Mutations in an antibody Fv directed at a PB1 domain-containing protein

Target, a PB1 domain-containing protein from Physalacriaceae: MSTDTDTTATSTSTTDAPKPKYIIAFKGVKRVFLQWPDVADYDALFITLNQHFPEIKPEYKDSYAIQTNDLDICGGIYVDIPRELWGNMGAQISRIRIMDKRESFFVVVLLGLKFYQILMNIEY

Starting Fv: VH: EVHLLESGGNLVQPGGSLRLSCAASGFTFSLYIMSWVRQAPGKGLEWVSGVGRNGDSKDYADAVKGRFTITRDNSKNTLYLQMNSLRAEDTAIYYCAKELGPSDDLYFDSWGQGTLVTVSS VL: DIQMTQSPSSLSASVGDRVTITCQASQDINKFLAWYQQKPGKAPELRIYDADKLQTGVPSRFSGSGSGTDFTFTISSLQPEDIATYYCQQAILLPLTFGPGTKVDIK

This is the structural model for those sequences.
Amino acid sequence: MSTDTDTTATSTSTTDAPKPKYIIAFKGVKRVFLQWPDVADYDALFITLNQHFPEIKPEYKDSYAIQTNDLDICGGIYVDIPRELWGNMGAQISRIRIMDKRESFFVVVLLGLKFYQILMNIEY
Amino acid sequence: EVHLLESGGNLVQPGGSLRLSCAASGFTFSLYIMSWVRQAPGKGLEWVSGVGRNGDSKDYADAVKGRFTITRDNSKNTLYLQMNSLRAEDTAIYYCAKELGPSDDLYFDSWGQGTLVTVSS
Amino acid sequence: DIQMTQSPSSLSASVGDRVTITCQASQDINKFLAWYQQKPGKAPELRIYDADKLQTGVPSRFSGSGSGTDFTFTISSLQPEDIATYYCQQAILLPLTFGPGTKVDIK
Repeated sequence: MSTDTDTTATSTSTTDAPKPKYIIAFKGVKRVFLQWPDVADYDALFITLNQHFPEIKPEYKDSYAIQTNDLDICGGIYVDIPRELWGNMGAQISRIRIMDKRESFFVVVLLGLKFYQILMNIEY
Repeated sequence: EVHLLESGGNLVQPGGSLRLSCAASGFTFSLYIMSWVRQAPGKGLEWVSGVGRNGDSKDYADAVKGRFTITRDNSKNTLYLQMNSLRAEDTAIYYCAKELGPSDDLYFDSWGQGTLVTVSS
Repeated sequence: DIQMTQSPSSLSASVGDRVTITCQASQDINKFLAWYQQKPGKAPELRIYDADKLQTGVPSRFSGSGSGTDFTFTISSLQPEDIATYYCQQAILLPLTFGPGTKVDIK
């Protein structure tokens, strides 16, 4: 373990432990800081998200996508972080957006119905 | 083409109330966060309030908390700001603003022309 | 709340000059920063978002840079239509806050 004392006045890190950092999580207008070590586990992430976003229930975590645009390869576009990559990718980013997948589905369905109405000249 | 049109600005005495409306067209209103931003005469921009795409996520600047209420009606493509207990320092042009989105990043790529609220004895 | 400051408060420059405006945040805002242009009597218009990304339709003479607390907005060759007040805005935490503005004129 670190001997650092502080005297350490040293800034030495242990080889296998990442330094603590913050990630900004947001859904809608609400933004909260999360501290990375506390949320490095995907299930722990959702427990913490529920504390700040009560509508996000941990038992329904598969209804949400965790997204980022914070890597150069993203080109500024929000992309999903797969559950299995969270531990690695979360360590490298500073922002995530939480999206409710069910809301996206309902929007597509509503737009599809509107297009069908126009095409068939039928009102509902 | 996005179009936002505010209305409801008026002259009112301190302690009075007003309700602002913003009619939206040219985009799918329900997919975007909306905000009110104000600008006092000759002054800079001040964010007032924002509301999430389905109306359930809201927040307010400290100066208006408890006095102003933001709402939206997605069936009418309309954003509202109910302003109560108005004060002289609420005098400003009030802009309706649409997020760049739908990214939740709260950069505003479309703004209305604004509606003037004057609070004066 | 995150305080935003801008420098200078106003400037005058000639057509063709390179103009630089700076913005400082009171705490680290990563790259969550936008720049708006507001012409007299008009609503603001988004020019730059995420510190360095050019909004669609914005001329390439506009650019932004920076991260953390220090940000720069540049007009590489000032044009008469660029007369406006320019505002920075942080988007990392609520309440969203704007800088006090920089007025740009042609001399």

The site consists mainly of target strands bearing Ile24, Phe26, Phe33, Arg31, Arg95 and Arg97, together with loop residues Gly28, Val29 and Tyr78. It thus mixes hydrophobic surface with positive charge. Binder residues are marked HC (heavy chain) or LC (light chain) and numbered sequentially along each chain; unmarked residues belong to the target. All structures and effects on binding are a prediction model's estimates, presumably reasonable but never measured.

(1) HC Ser57→Asp/Lys58→Phe leaves predicted affinity about the same. HC Asp57 keeps the serine's hydrogen bond to the backbone of target Val29 and also packs against that residue, while HC position 58 only grazes it as either lysine or phenylalanine. HC Asp105 gains a backbone hydrogen bond to Arg31, but the starting Fv remains the parent sequence.

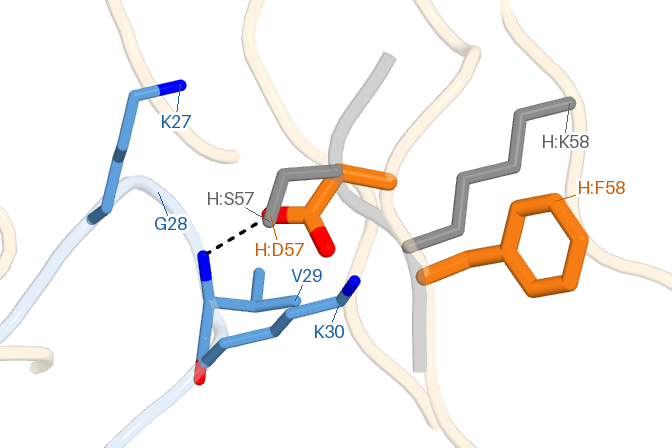
HC Ser57→Asp/Lys58→Phe beside target Lys27 to Lys30, with old side chains gray, new ones orange and target residues blue. Each close-up shows one of several predicted models, with close polar atoms joined by dashes; only those that persist from model to model count as bonds in the text.

(2) HC Ile33→Val/Ser57→Val is predicted to bind more weakly and is dropped. In the parent sequence, HC Ile33 rests against target Gly28 and Val29, and HC Ser57 bonds to the Val29 backbone. The mutant cannot be placed reliably, but a shorter hydrophobic side chain and a missing hydroxyl could both loosen the hold on this loop.

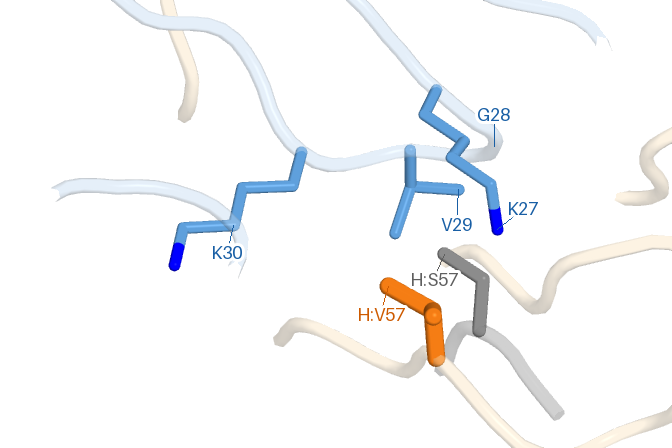
HC Ser57→Val with target Lys27, Gly28, Val29 and Lys30.

(3) HC Leu106→Pro/LC Leu94→Phe is computed to be roughly neutral and is not kept. Proline gives up most of the leucine's packing against target Arg31, while LC Phe94 reaches Arg31 and still covers Val29. The loss and gain may cancel.

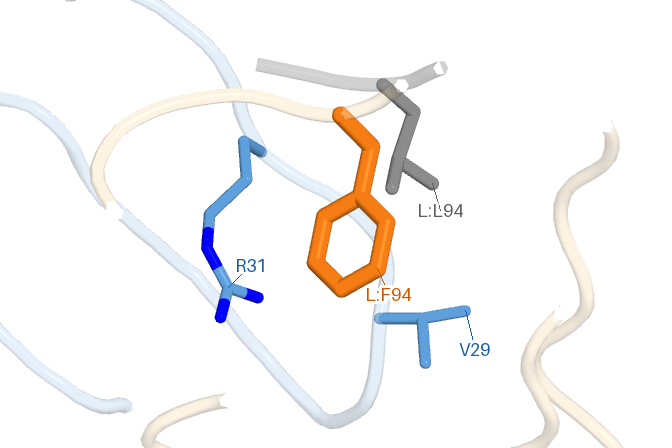
LC Leu94→Phe with target Val29 and Arg31.

(4) LC Asn30→Tyr/Phe32→Tyr is about level by the score, so the parent sequence stands. LC Tyr30 trades a hydrogen bond to target Ser94 for packing. LC Tyr32 stays against Arg95 and adds hydrogen bonds to Asp70 and Ser94. HC Asp56, however, now lies near the like-charged Glu103, which may offset those bonds.

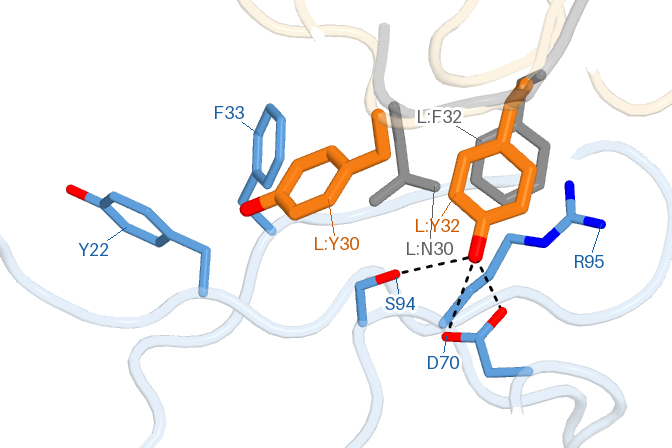
LC Asn30→Tyr/Phe32→Tyr with target Asp70, Ser94 and Arg95.

(5) With HC Ser57→Asp/HC Asp104→Ser/LC Asn30→Tyr, predicted affinity decreases sharply, and the mutant is discarded. No dependable pose emerges. HC Asp104 had packed against target Phe26, Gly28 and Arg97 and formed hydrogen bonds with Gly28 and Arg31. Since the other two mutations were tolerated in earlier combinations, losing an acidic group beside these arginines is a plausible cause, though it is not tested alone.

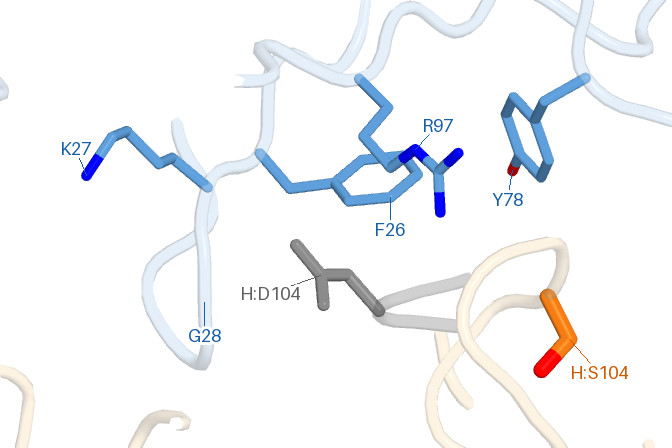
HC Asp104→Ser laid onto the earlier pose, with target Phe26, Gly28 and Arg97.

(6) HC Gly50→Ile/HC Ser57→Asp/LC Asn30→Tyr is predicted to bind much more tightly and becomes the parent sequence. Where glycine scarcely reached target Val29, HC Ile50 packs against it. HC Asp57 adds packing there while keeping the bond to its backbone, and LC Tyr30 lies against Ser94 instead of bonding to it. Fuller burial of the hydrophobic valine is a likely explanation, although the gain belongs to the three mutations together.

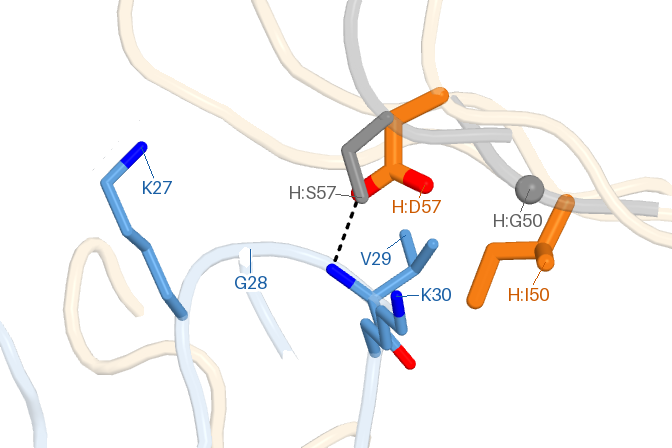
HC Gly50→Ile/Ser57→Asp beside target Lys27 to Lys30.

(7) HC Ile50→Val/Asp104→Glu/Leu106→Met is expected to be a weaker binder and is set aside. HC Val50 still meets target Val29, with one carbon fewer. HC Glu104 preserves the aspartate's hydrogen bonds but loses its packing against Arg97, and HC Met106 reaches Val29 as well as Arg31. The methionine's extra contact may not compensate for a poorer fit at the other positions.

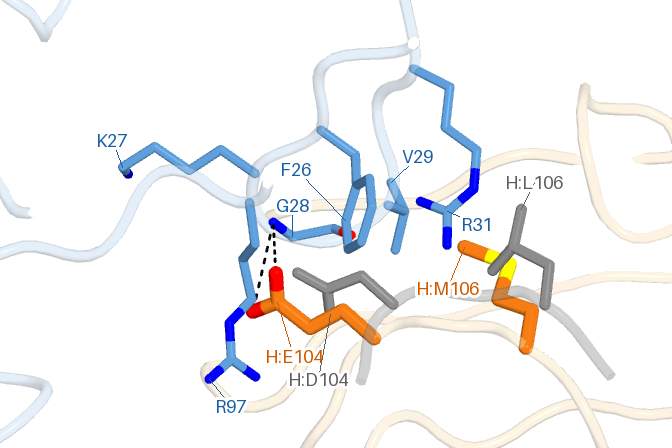
HC Asp104→Glu/Leu106→Met with target Phe26, Gly28, Val29, Arg31 and Arg97.

(8) HC Lys58→Phe/LC Phe32→Gln is computed to be favorable, and both mutations are carried forward. HC Phe58 brushes target Val29, where the lysine had no stable contact. LC Gln32 loses the phenylalanine's contact with Ile24 but remains against Arg95, and LC Tyr30 gains packing with Phe33. The slimmer glutamine may let the nearby tyrosine settle, but the direct contacts explain little.

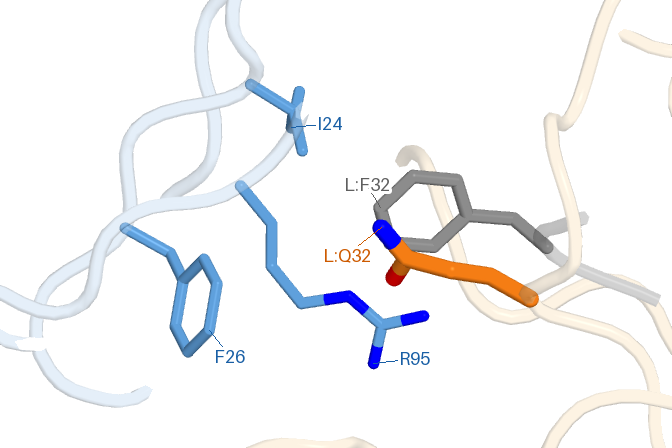
LC Phe32→Gln with target Ile24, Phe26 and Arg95.

(9) HC Gly52→Glu/LC Leu93→Ile is far inferior by the score and is rejected. Unlike the glycine, which hardly touched the target, HC Glu52 packs against Gly28 and Val29 and bonds to the Val29 backbone, while HC Asp57 loses its own bond there. LC Ile93 keeps Phe33 but releases Arg31, and LC Tyr30 leaves Phe33. HC Pro102 gains contacts with Val107 and Leu111 as HC Leu31 loses Val107. The glutamate may crowd an already well-fitted loop, and the branched isoleucine may also contribute.

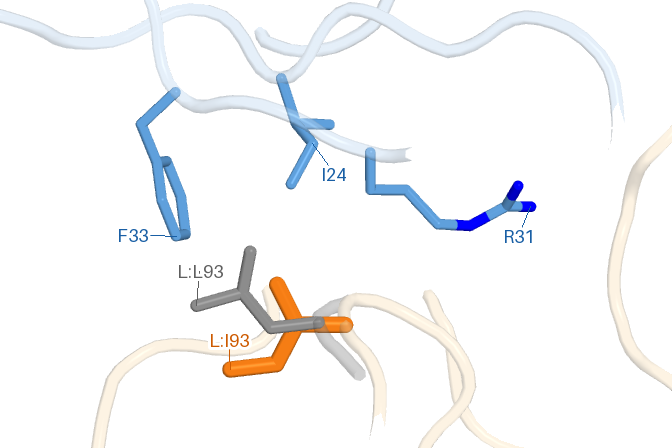
LC Leu93→Ile with target Ile24, Arg31 and Phe33.

(10) For HC Ser103→Leu/LC Asp28→Glu/LC Asp50→Thr, predicted affinity decreases, and the parent sequence is retained. HC Leu103 keeps the backbone hydrogen bond to target Arg97 but not the serine's packing against Tyr78. LC Thr50 forfeits the salt bridge to Arg95, while LC position 28 stays at the margin of Phe33. HC Pro102 also loses its bond to Arg97, and LC Tyr30 and LC Ile92 come away from Phe33. The missing charge pair probably accounts for part of the decline.

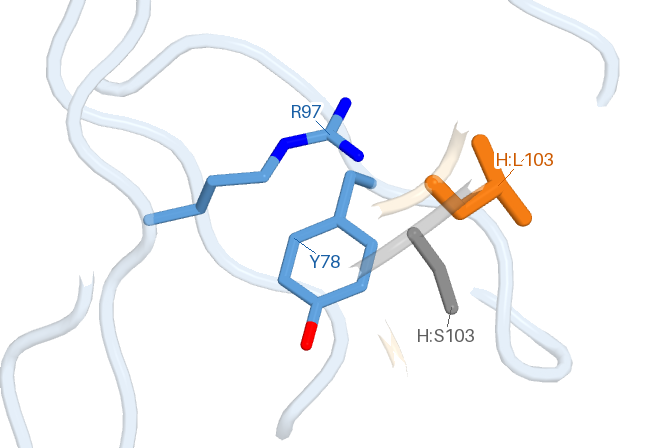
HC Ser103→Leu with target Tyr78 and Arg97.

(11) HC Ser103→Asp/Asp104→Ser is expected to be a stronger binder and becomes the parent sequence. The two positions keep their backbone hydrogen bonds to target Arg97 and Arg31, respectively, but lose their packing and the bond to Gly28. HC Ile33 leaves Gly28 and LC Tyr30 leaves Phe33, while HC Asp105 gains a hydrogen bond to Asn69. These contacts alone do not explain the improvement. In contrast to mutant 5, the negative charge moves by one residue instead of disappearing, which may suit the neighboring arginines.

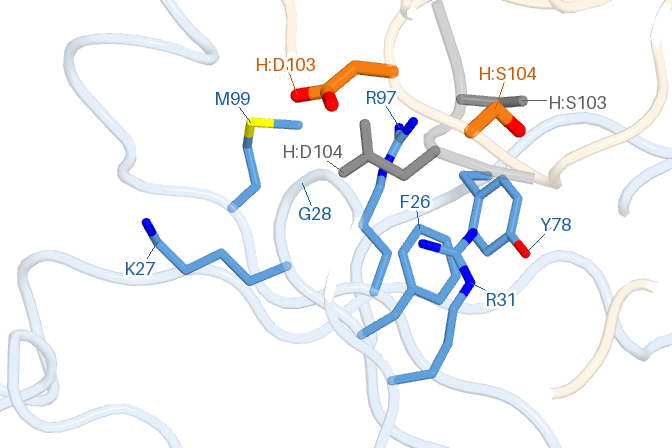
HC Ser103→Asp/Asp104→Ser with target Gly28, Arg31, Tyr78 and Arg97.

(12) HC Ser104→Phe/LC Asp50→Leu is predicted to bind much more weakly and is not adopted. The pose shifts, and HC Phe104 lies against target Gly76 and Ile77 without the serine's backbone bond to Arg31. LC Leu50 only skims Gly76 and cannot form the Arg95 salt bridge. HC Asp103 exchanges its backbone bond to Arg97 for a salt bridge and bonds to the Tyr78 backbone, but LC Ile92 loses Phe33 and LC Leu93 loses Arg31. Added bulk and lost charge could each displace the Fv.

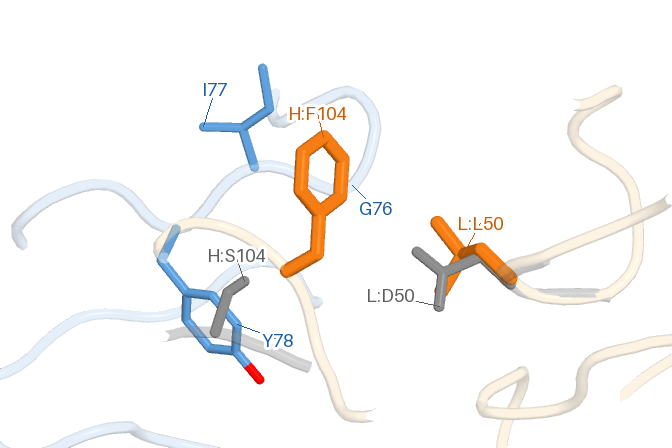
HC Ser104→Phe/LC Asp50→Leu with target Gly76, Ile77 and Tyr78, the old binder laid onto the new pose.

(13) HC Leu31→Gln/Ser104→Arg is computed to be strongly unfavorable and is discarded. HC Gln31 lightly touches target Val107 and Leu111, where the leucine no longer had a stable contact. The pose again shifts, taking HC Arg104 from Arg31 to the edge of Gly75 and Gly76. HC Asp103 again trades its backbone bond for a salt bridge with Arg97, while LC Asp50 loses Arg95 and LC Ile92 loses Phe33. A long, positive side chain probably fits poorly among the target's arginines.

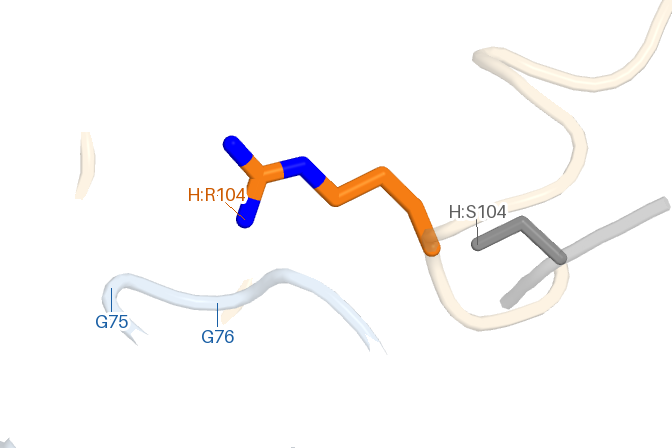
HC Ser104→Arg with target Gly75 and Gly76, the old binder laid onto the new pose.

(14) With HC Leu106→Tyr/LC Leu94→Phe, predicted affinity decreases greatly, and the parent sequence is unchanged. The two leucines had packed against target Arg31 and Val29, respectively, and the mutant has no trustworthy pose. LC Phe94 was tolerated alongside proline in mutant 3, so the tyrosine, or two aromatic rings together near Arg31, may be too bulky.

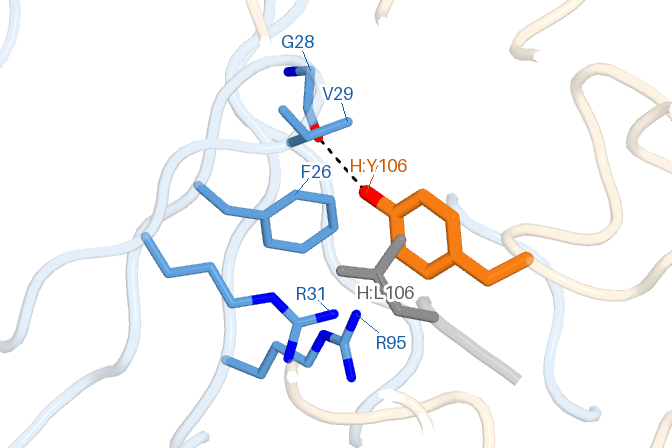
HC Leu106→Tyr with target Phe26, Val29, Arg31 and Arg95.

The best design is mutant 11, which is predicted to bind much more tightly than the starting Fv, with a confidently modelled interface. It carries HC Gly50→Ile/Ser57→Asp/Lys58→Phe/Ser103→Asp/Asp104→Ser and LC Asn30→Tyr/Phe32→Gln.

Final Fv: VH: EVHLLESGGNLVQPGGSLRLSCAASGFTFSLYIMSWVRQAPGKGLEWVSIVGRNGDDFDYADAVKGRFTITRDNSKNTLYLQMNSLRAEDTAIYYCAKELGPDSDLYFDSWGQGTLVTVSS VL: DIQMTQSPSSLSASVGDRVTITCQASQDIYKQLAWYQQKPGKAPELRIYDADKLQTGVPSRFSGSGSGTDFTFTISSLQPEDIATYYCQQAILLPLTFGPGTKVDIK

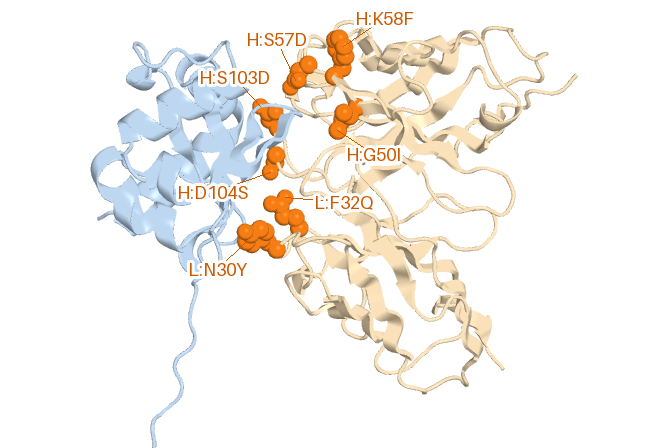
The whole final complex, with the target pale blue, the binder pale orange and side chains that differ from the start as orange spheres.

The predictions favor a binder that surrounds target Val29 with aliphatic side chains (HC Ile33, HC Ile50 and LC Leu94) and bonds to its backbone through a polar residue at HC position 57. Around the target arginines they favor acidic groups: HC Asp105 and LC Asp50 pair with Arg95, while the backbones of HC Asp103 and a small HC Ser104 hold Arg97 and Arg31. Medium-sized hydrophobic residues, HC Leu106, LC Ile92 and LC Leu93, cover Arg31, Ile24 and Phe33, with LC Tyr30 and LC Gln32 against Ser94 and Arg95. Because every mutant combines mutations, individual liabilities are inferred. The predictions argue against bulky or positive residues at HC position 104, glutamate at HC position 52, paired aromatics at HC position 106 and LC position 94, trimming the isoleucines around Val29, and removing acidic partners of the target arginines.